Tuning a helical minibinder against a PTS EIIB domain

The starting design was an 81-residue helical minibinder, set against a PTS EIIB type-2 domain-containing protein from Anaerolineae.

Target sequence: MRIIIISGCSAGVAHSKMITAALRKELESRQFEVAVEEHGGWGSPKRIDSEFIRTADLVILVTAIRIMGMERFQHLPIYKEEVHKALMNPKETVDKALEMLQNVKKE

Starting binder: MEELIRELIRLGRQTDSPRLRAEAADLVSIAREFRREMEGSDDEEAKEMFFEIFREFAEELIEELRRHIRRQRRRRRRHHN

Co-folded model of the target and the binder:
């Protein structure tokens, strides 16, 4: 399973990076492949490879700012989570995102 | 975690870099928020995961602050009368 993390924080770079580190660690411990795109820092974000996006299964979106380029993910389920919730309980964020994915697949 | 928070506050007050001061304040804010919300929790795995990640980020920033403050001190000594 391939999972995309999109993060953005206006308050500071540490929030976004800690959230990304926490979510990536949790997802990789479950043997998922993870790609990350961090917004809100200095300069443009490093964009995720388009082949990964085409073959991804889920997007976890954790942002306090507007994310440009979200049309790239319109074919994917997107689980949106608040910045502070993802930071405080990344395991629960992942559990809920996967639960949403299961519900979407049931139709 | 208390020791890292105290050091971040101490070094954040000493730096003349607005960016490093803001980053230190951000990490302190994150740690205080976690303590407030999770201190009473019996989810020891969540607490341990948070501390591990926080320690890595905090230690890296503390090292950067110390290097920057050493450069500051050298500059200030050169400008005395």
């Amino acid at each position: 399973m391939r999972i995309i993390i999109i993060s953005g924080c206006s308050a500071g770079v540490a929030h976004s990076k800690m959230i990304t580190a926490a979510l990536r660690k949790e997802l990789e411990s479950r043997q998922f492949e993870v790609a990350v795109e961090e917004h809100g820092g200095w300069g443009s974000p490093k964009r995720i490879d388009s082949e990964f996006i085409r073959t991804a299964d889920l997007v976890i979106l954790v942002t306090a700012i507007r994310i440009m380029g979200m049309e790239r993910f319109q074919h994917l389920p997107i689980y949106k989570e608040e910045v502070h919730k993802a930071l405080m309980n990344p395991k629960e964020t992942v559990d809920k995102a996967l639960e949403m994915l299961q519900n979407v697949k049931k139709e | 975690m208390e020791e890292l928070i105290r050091e971040l506050i101490r070094l954040g007050r000493q730096t003349d870099s607005p960016r490093l001061r803001a980053e230190a304040a951000d990490l302190v804010s994150i740690a205080r928020e976690f303590r407030r919300e999770m201190e009473g929790s019996d989810d020891e795995e969540a607490k341990e995961m948070f501390f591990e990640i926080f320690r890595e980020f905090a230690e890296e920033l503390i090292e950067e602050l110390r290097r920057h403050i050493r450069r500051q001190r050298r500059r200030r000594r050169r400008h005395h009368n």

The binder met the target with its second and third helices. From helix 2, Asp26 hydrogen-bonded to target Ala14 and His15, while Glu33, Phe34 and Glu37 gathered around target Met88. Between those patches, binder Ile30, Phe50, Ile53, Phe54 and Phe57 surrounded target Met18, and binder Glu52 formed a salt bridge with target Lys25.

All structures and outcomes here were computed from models of the interface, not measured. Each mutant was built on and compared with the baseline, meaning the best design up to that point.

Binding with D26F + F57Q was predicted to worsen sharply. On helix 2, Asp26 had hydrogen-bonded to the backbone of target Ala14 and His15, which a phenylalanine side chain cannot do. On helix 3, Phe57 had covered target Lys17, Met18 and Ala21, a largely nonpolar surface that may suit glutamine poorly. The mutant could not be placed reliably on the target, and either replacement could have been responsible.

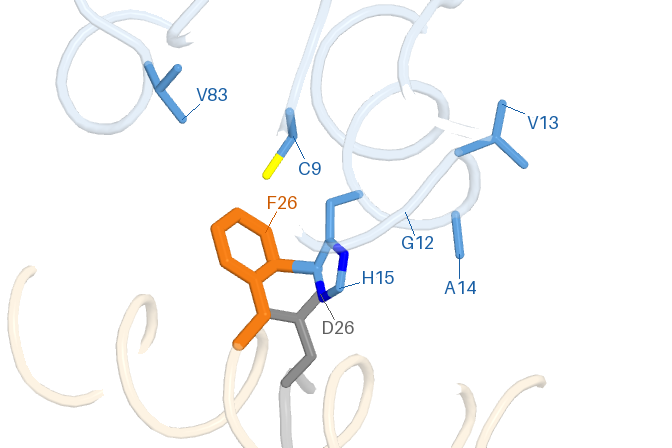
D26F beside target Gly12, Ala14 and His15, with the old side chain in gray, the new one in orange and target residues in blue. These views use one predicted model apiece and draw its polar contacts as dashes; some don't hold up in repeat predictions, and the text doesn't count them.

Predicted affinity after F50G was greatly reduced, and no trustworthy bound arrangement emerged. Phe50, on helix 3, had rested against target Met18. Glycine has no side chain to fill that space and also favors helices poorly, so the replacement probably cost packing and perhaps helix stability too.

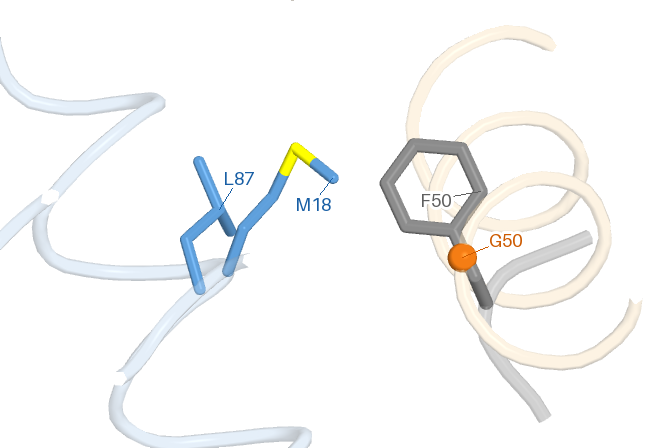
F50G with target Met18 and Leu87.

The complex bearing A46R + I53E was predicted to be tighter than the baseline. On helix 3, Ala46 had made no lasting contact, whereas the longer arginine reached target Asn89. Ile53 had lain against target Met18, Ala21 and Ala22; glutamate kept Met18 and formed a salt bridge with Lys25, as binder Glu52 lost its own.

Elsewhere, binder Arg19 met target Trp42, Glu23 paired with target Lys17, and Glu33 hydrogen-bonded to target His15, while binder Met49 left target Ala22 and Pro90. The added polar contacts may explain the gain, though neither replacement could claim it alone. Both were carried forward.

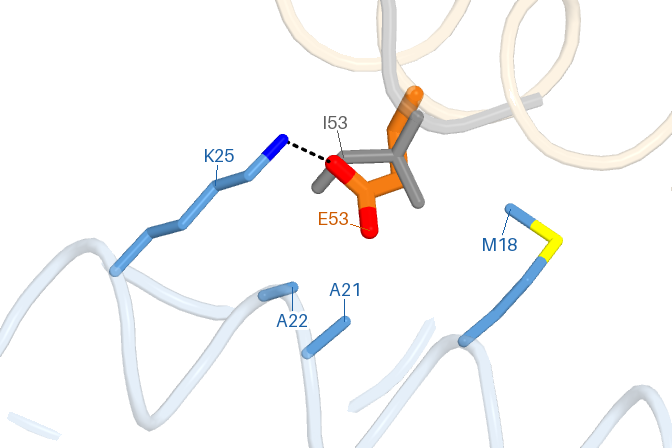
I53E among target Met18, Ala21, Ala22 and Lys25.

Binding with E33Q + R46N worsened in the prediction. Glu33, on helix 2, had hydrogen-bonded to target His15 and His84, but the neutral glutamine only leaned on target Met88. Asn46 traded arginine's contact with target Asn89 for a hydrogen bond to the Met88 backbone, and binder Phe50 drew away from target Leu87 and Met88. The new bond apparently did not make up for these losses.

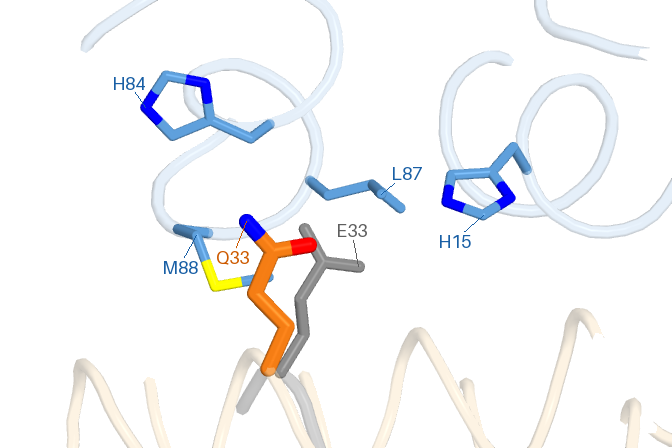
E33Q near target His15, His84, Leu87 and Met88.

Modelled affinity after L27I + E56L fell steeply. Isoleucine touched target Ala14 from helix 2, as Leu27 had. On helix 3, however, Glu56 had formed a salt bridge with target Lys25, and the uncharged leucine found no regular partner. Binder Glu23, Asp26 and Glu33 also lost contacts with target Lys17, Gly12 and His15, respectively. The missing salt bridge was a plausible cause, but the branched isoleucine might also have disturbed the fit.

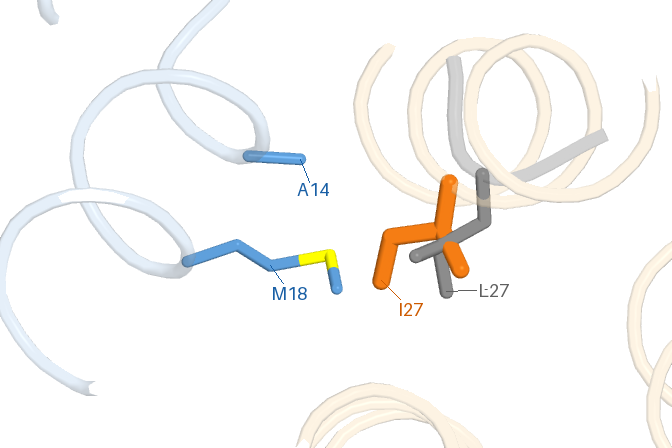
L27I beside target Ala14 and Met18.

The complex bearing F57V was likely tighter than the baseline, according to the model. Valine kept the helix 3 contacts with target Lys17 and Met18 and gave up Ala21. Over on helix 2, Glu23 left its salt bridge with target Lys17 to lie against Gly12 and hydrogen-bond to the backbone of Val13 and Ala14. Binder Asp26 lost its hold on that Gly12 and the Ala14 backbone.

The smaller side chain seemed to let the binder settle differently, bringing Glu23 to the start of a target helix, where exposed backbone NH groups welcome a carboxylate. F57V joined the baseline.

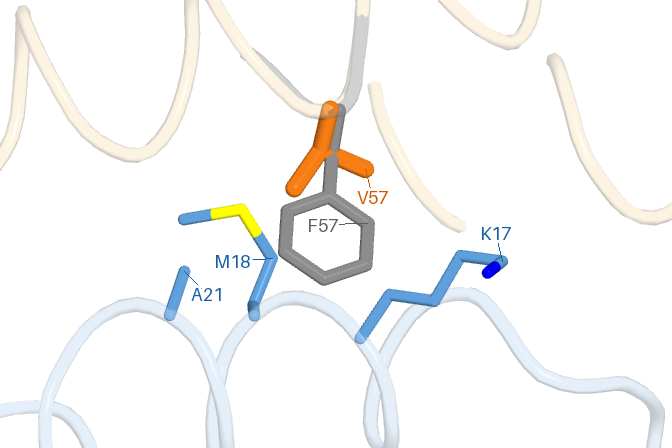
F57V with target Lys17, Met18 and Ala21, the old binder laid onto the new pose.

Binding with R55A was predicted to hold. Neither arginine nor alanine at this helix 3 position made sustained contact with the target, so there was presumably little to gain or lose. The baseline kept Arg55.

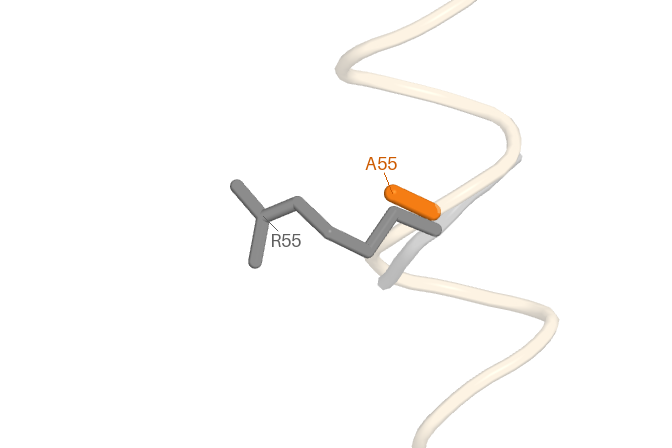
R55A, with no target residue close enough to be drawn.

Computed affinity after E23K + I30A was much lower, and the binder's position on the target became uncertain. Both replacements lay on helix 2. Lysine put a positive charge where Glu23 had accepted hydrogen bonds from the backbone of target Val13 and Ala14. Alanine removed most of the side chain that Ile30 had pressed against target Ala14, His15 and Met18. Either loss might have been enough.

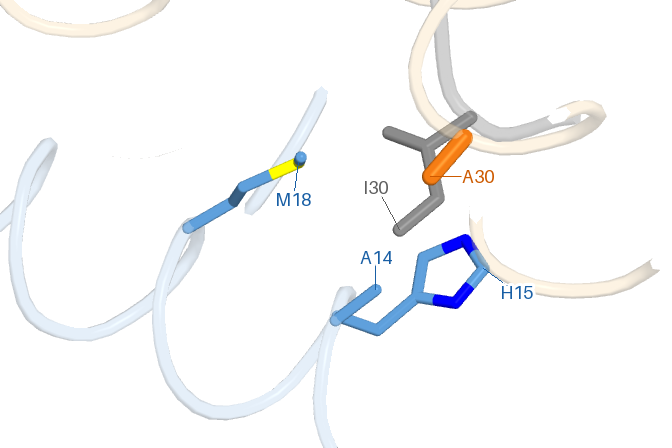
I30A facing target Ala14, His15 and Met18.

The complex bearing R46Q was predicted to be far looser than the baseline. Arg46 had by now been hydrogen-bonding to the backbone of target Leu87 and Met88 and lying against Pro90. Glutamine kept only the Met88 bond. Across the interface, binder Glu23 lost its grip on target Gly12, Val13 and Ala14, despite new contacts from binder Asp26, Leu27 and Ile30.

This lone replacement tied the drop to position 46. Arginine's reach and positive charge probably suited the backbone carbonyls at the end of that target helix better than a shorter, neutral amide did.

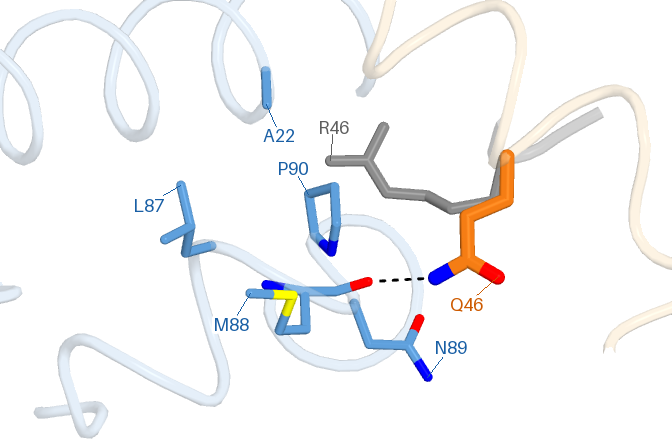
R46Q near target Leu87, Met88, Asn89 and Pro90.

Predicted binding with D26T + R46I deteriorated badly, leaving no dependable pose. Asp26 had only grazed target Ala14 and His15, whereas Arg46 had been bonded to the backbone of target Leu87 and Met88, a role that isoleucine cannot fill. Given the R46Q result, losing arginine was the likelier cause, although threonine may have contributed.

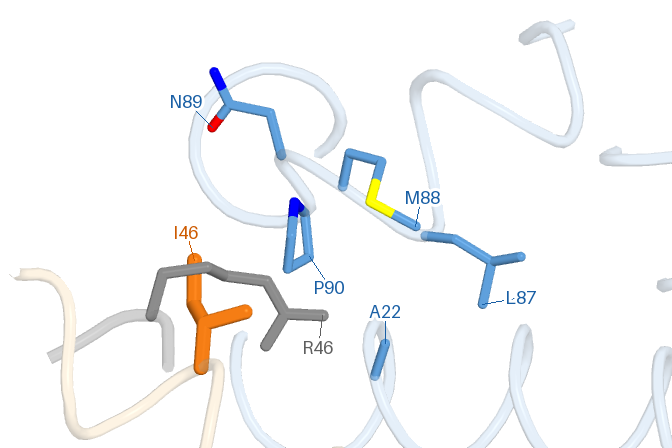
R46I near target Leu87, Met88, Asn89 and Pro90.

Affinity after E23F + F50L was expected to be greatly reduced, and the model found no convincing placement. A phenylalanine ring could not reproduce the bonds from Glu23 to the backbone of target Val13 and Ala14. Leucine kept position 50 hydrophobic but offered target Met18 less surface than Phe50 had. Their separate effects remained unknown.

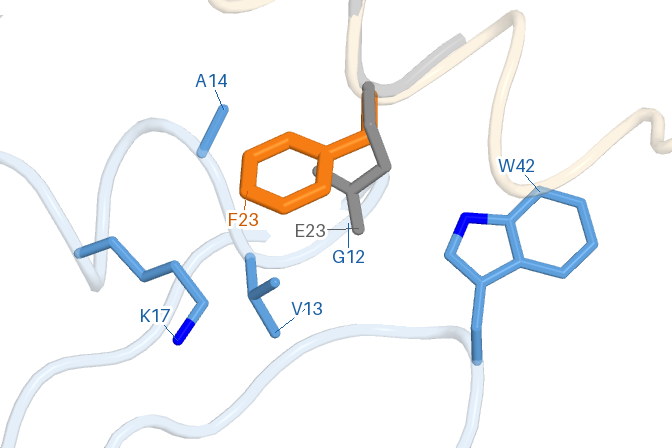
E23F near target Gly12, Val13 and Ala14, the mutant laid onto the earlier design's pose.

The modelled complex bearing D26N + E53T was likely tighter than the baseline. Where Asp26 had merely brushed the target, asparagine hydrogen-bonded to the backbone of target Ala11 and rested on His15. Glu53 had lain against target Ala21, Ala22 and Lys25; threonine kept the alanines and took up Met18 in place of Lys25. Binder Arg46 regained target Asn89 while losing its Leu87 bond and Pro90 contact, and binder Ile30 left target Ala14.

Asparagine can donate a side-chain hydrogen bond, unlike aspartate, and threonine's methyl group suits a shallow nonpolar patch. Either could have helped, and both entered the baseline.

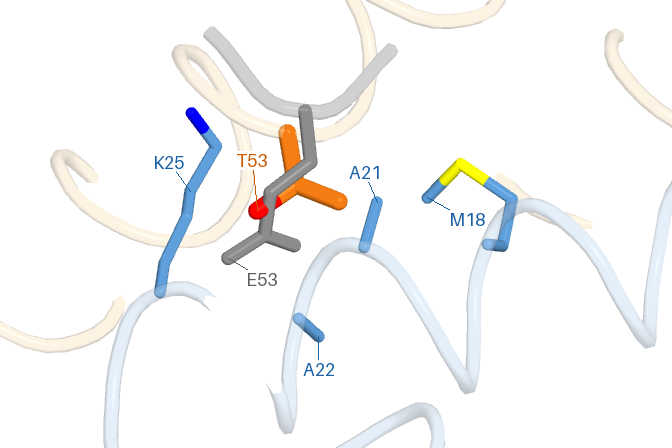
E53T among target Met18, Ala21, Ala22 and Lys25.

Binding with E23H + F54D was computed to be much worse, with no well-defined complex. Histidine removed the carboxylate that Glu23 had offered to the backbone of target Val13 and Ala14. Aspartate put a charge on helix 3 where Phe54 had covered target Met18. Burying that charge would probably be costly, though the pair did not separate the two effects.

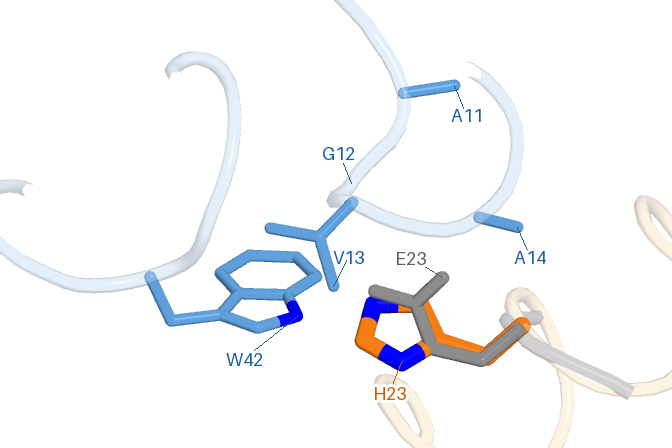
E23H near target Gly12, Val13 and Ala14, the mutant laid onto the earlier design's pose.

Predicted affinity after E52D was essentially unchanged. Glu52, on helix 3, had been only just in reach of target Lys25, and aspartate formed a salt bridge with it. Such a bridge may be worth little at an exposed edge, where water competes for the charges. The baseline kept Glu52.

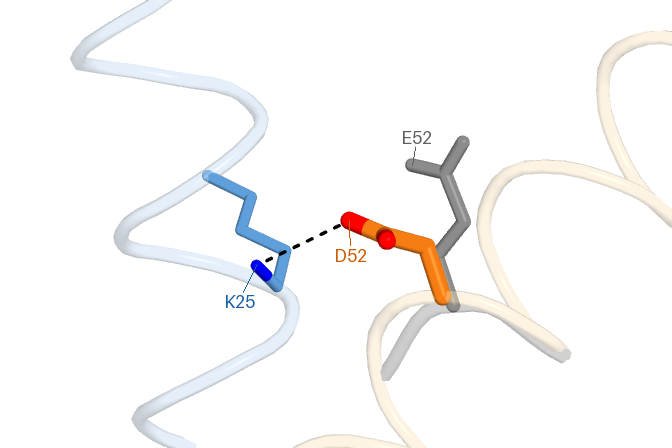
E52D beside target Lys25.

The complex bearing E48R + E52D was likely no different from the baseline in modelled strength. Position 48, on helix 3, stayed clear of the target with either charge. This time Asp52 only skimmed target Lys25, as Glu52 had, suggesting that its salt bridge was marginal. Neither replacement was kept.

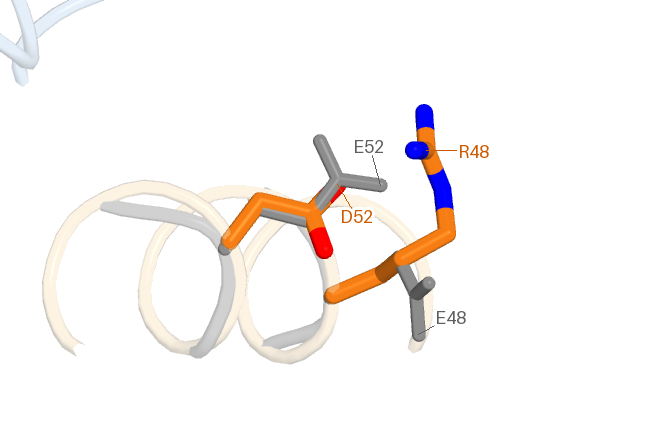
E48R + E52D, with no target residue close enough to be drawn.

Binding with R19K + E23D held in the prediction. On helix 2, lysine lay against target Trp42 as arginine had. Aspartate gave up some of the packing of Glu23 but preserved its hydrogen bonds to the backbone of target Val13 and Ala14. These conservative replacements apparently did much the same jobs, and the baseline stayed as it was.

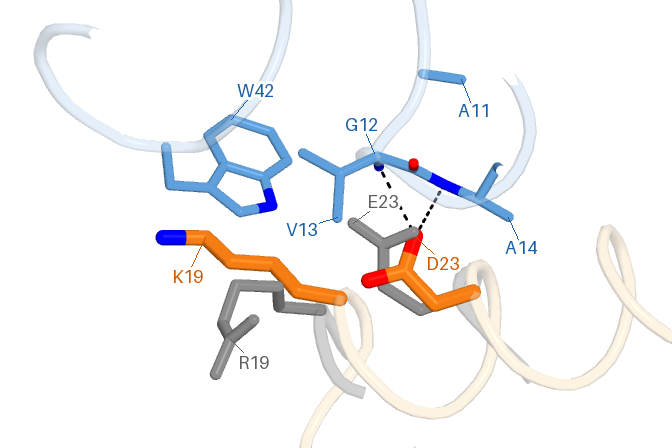
R19K + E23D near target Val13, Ala14 and Trp42.

Computed affinity after E23T + E52D was about the same. Threonine lost the bonds from Glu23 to the target backbone and simply touched target Ala14, as binder Ile30 now did too. Asp52 again formed a salt bridge with target Lys25. Those backbone bonds therefore seemed dispensable here, perhaps because the new contacts compensated. The pair was not adopted.

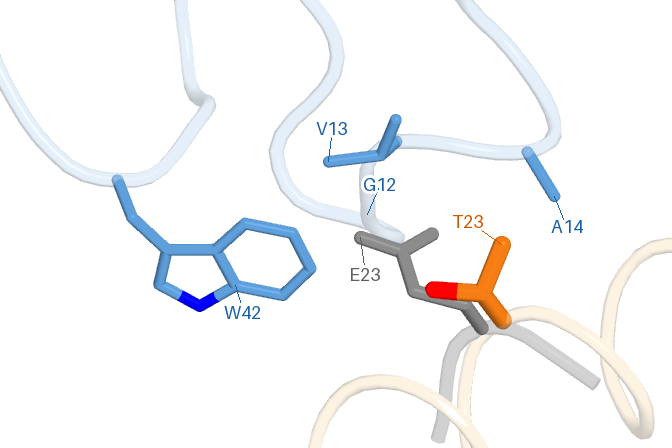
E23T near target Gly12, Val13, Ala14 and Trp42.

The best design overall was the baseline established by D26N + E53T, which differed from the start by D26N + A46R + I53T + F57V. It had a confidently modelled interface and was predicted to bind far better than the starting design.

Final binder: MEELIRELIRLGRQTDSPRLRAEAANLVSIAREFRREMEGSDDEERKEMFFETFREVAEELIEELRRHIRRQRRRRRRHHN

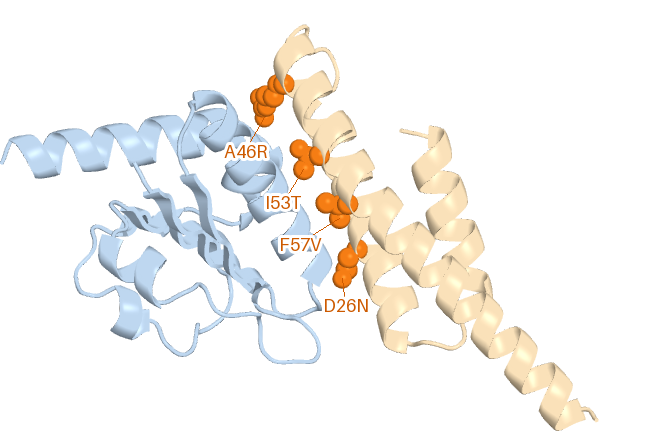
The whole final complex, with the target in pale blue, the binder in pale orange and the side chains that differ from the start as orange spheres.

The predictions favored a hydrophobic center around target Met18, supplied by binder Leu27, Ile30, Phe50 and Phe54. Stripping Phe50 to glycine was very costly by itself, and the other three were only changed in pairs, all of which fared badly. At the rim of that center, smaller side chains suited the models: valine at binder position 57 and, with less certainty, threonine at 53.

Around the center, the models favored polar anchors. The clearest was binder Arg46 at the backbone of target Met88, where every mutant with a shorter side chain did worse. Paired replacements also supported binder Asn26 at target Ala11, Glu33 at target His84 and Glu56 at target Lys25. Binder position 23, facing target Val13 and Ala14, accepted glutamate, aspartate or threonine, while lysine, phenylalanine and histidine appeared only in pairs that did poorly. The changes tried at binder positions 19, 48, 52 and 55 made little difference. Above all, the predictions argued against shortening Arg46, or hollowing out or adding charge to the phenylalanines covering target Met18.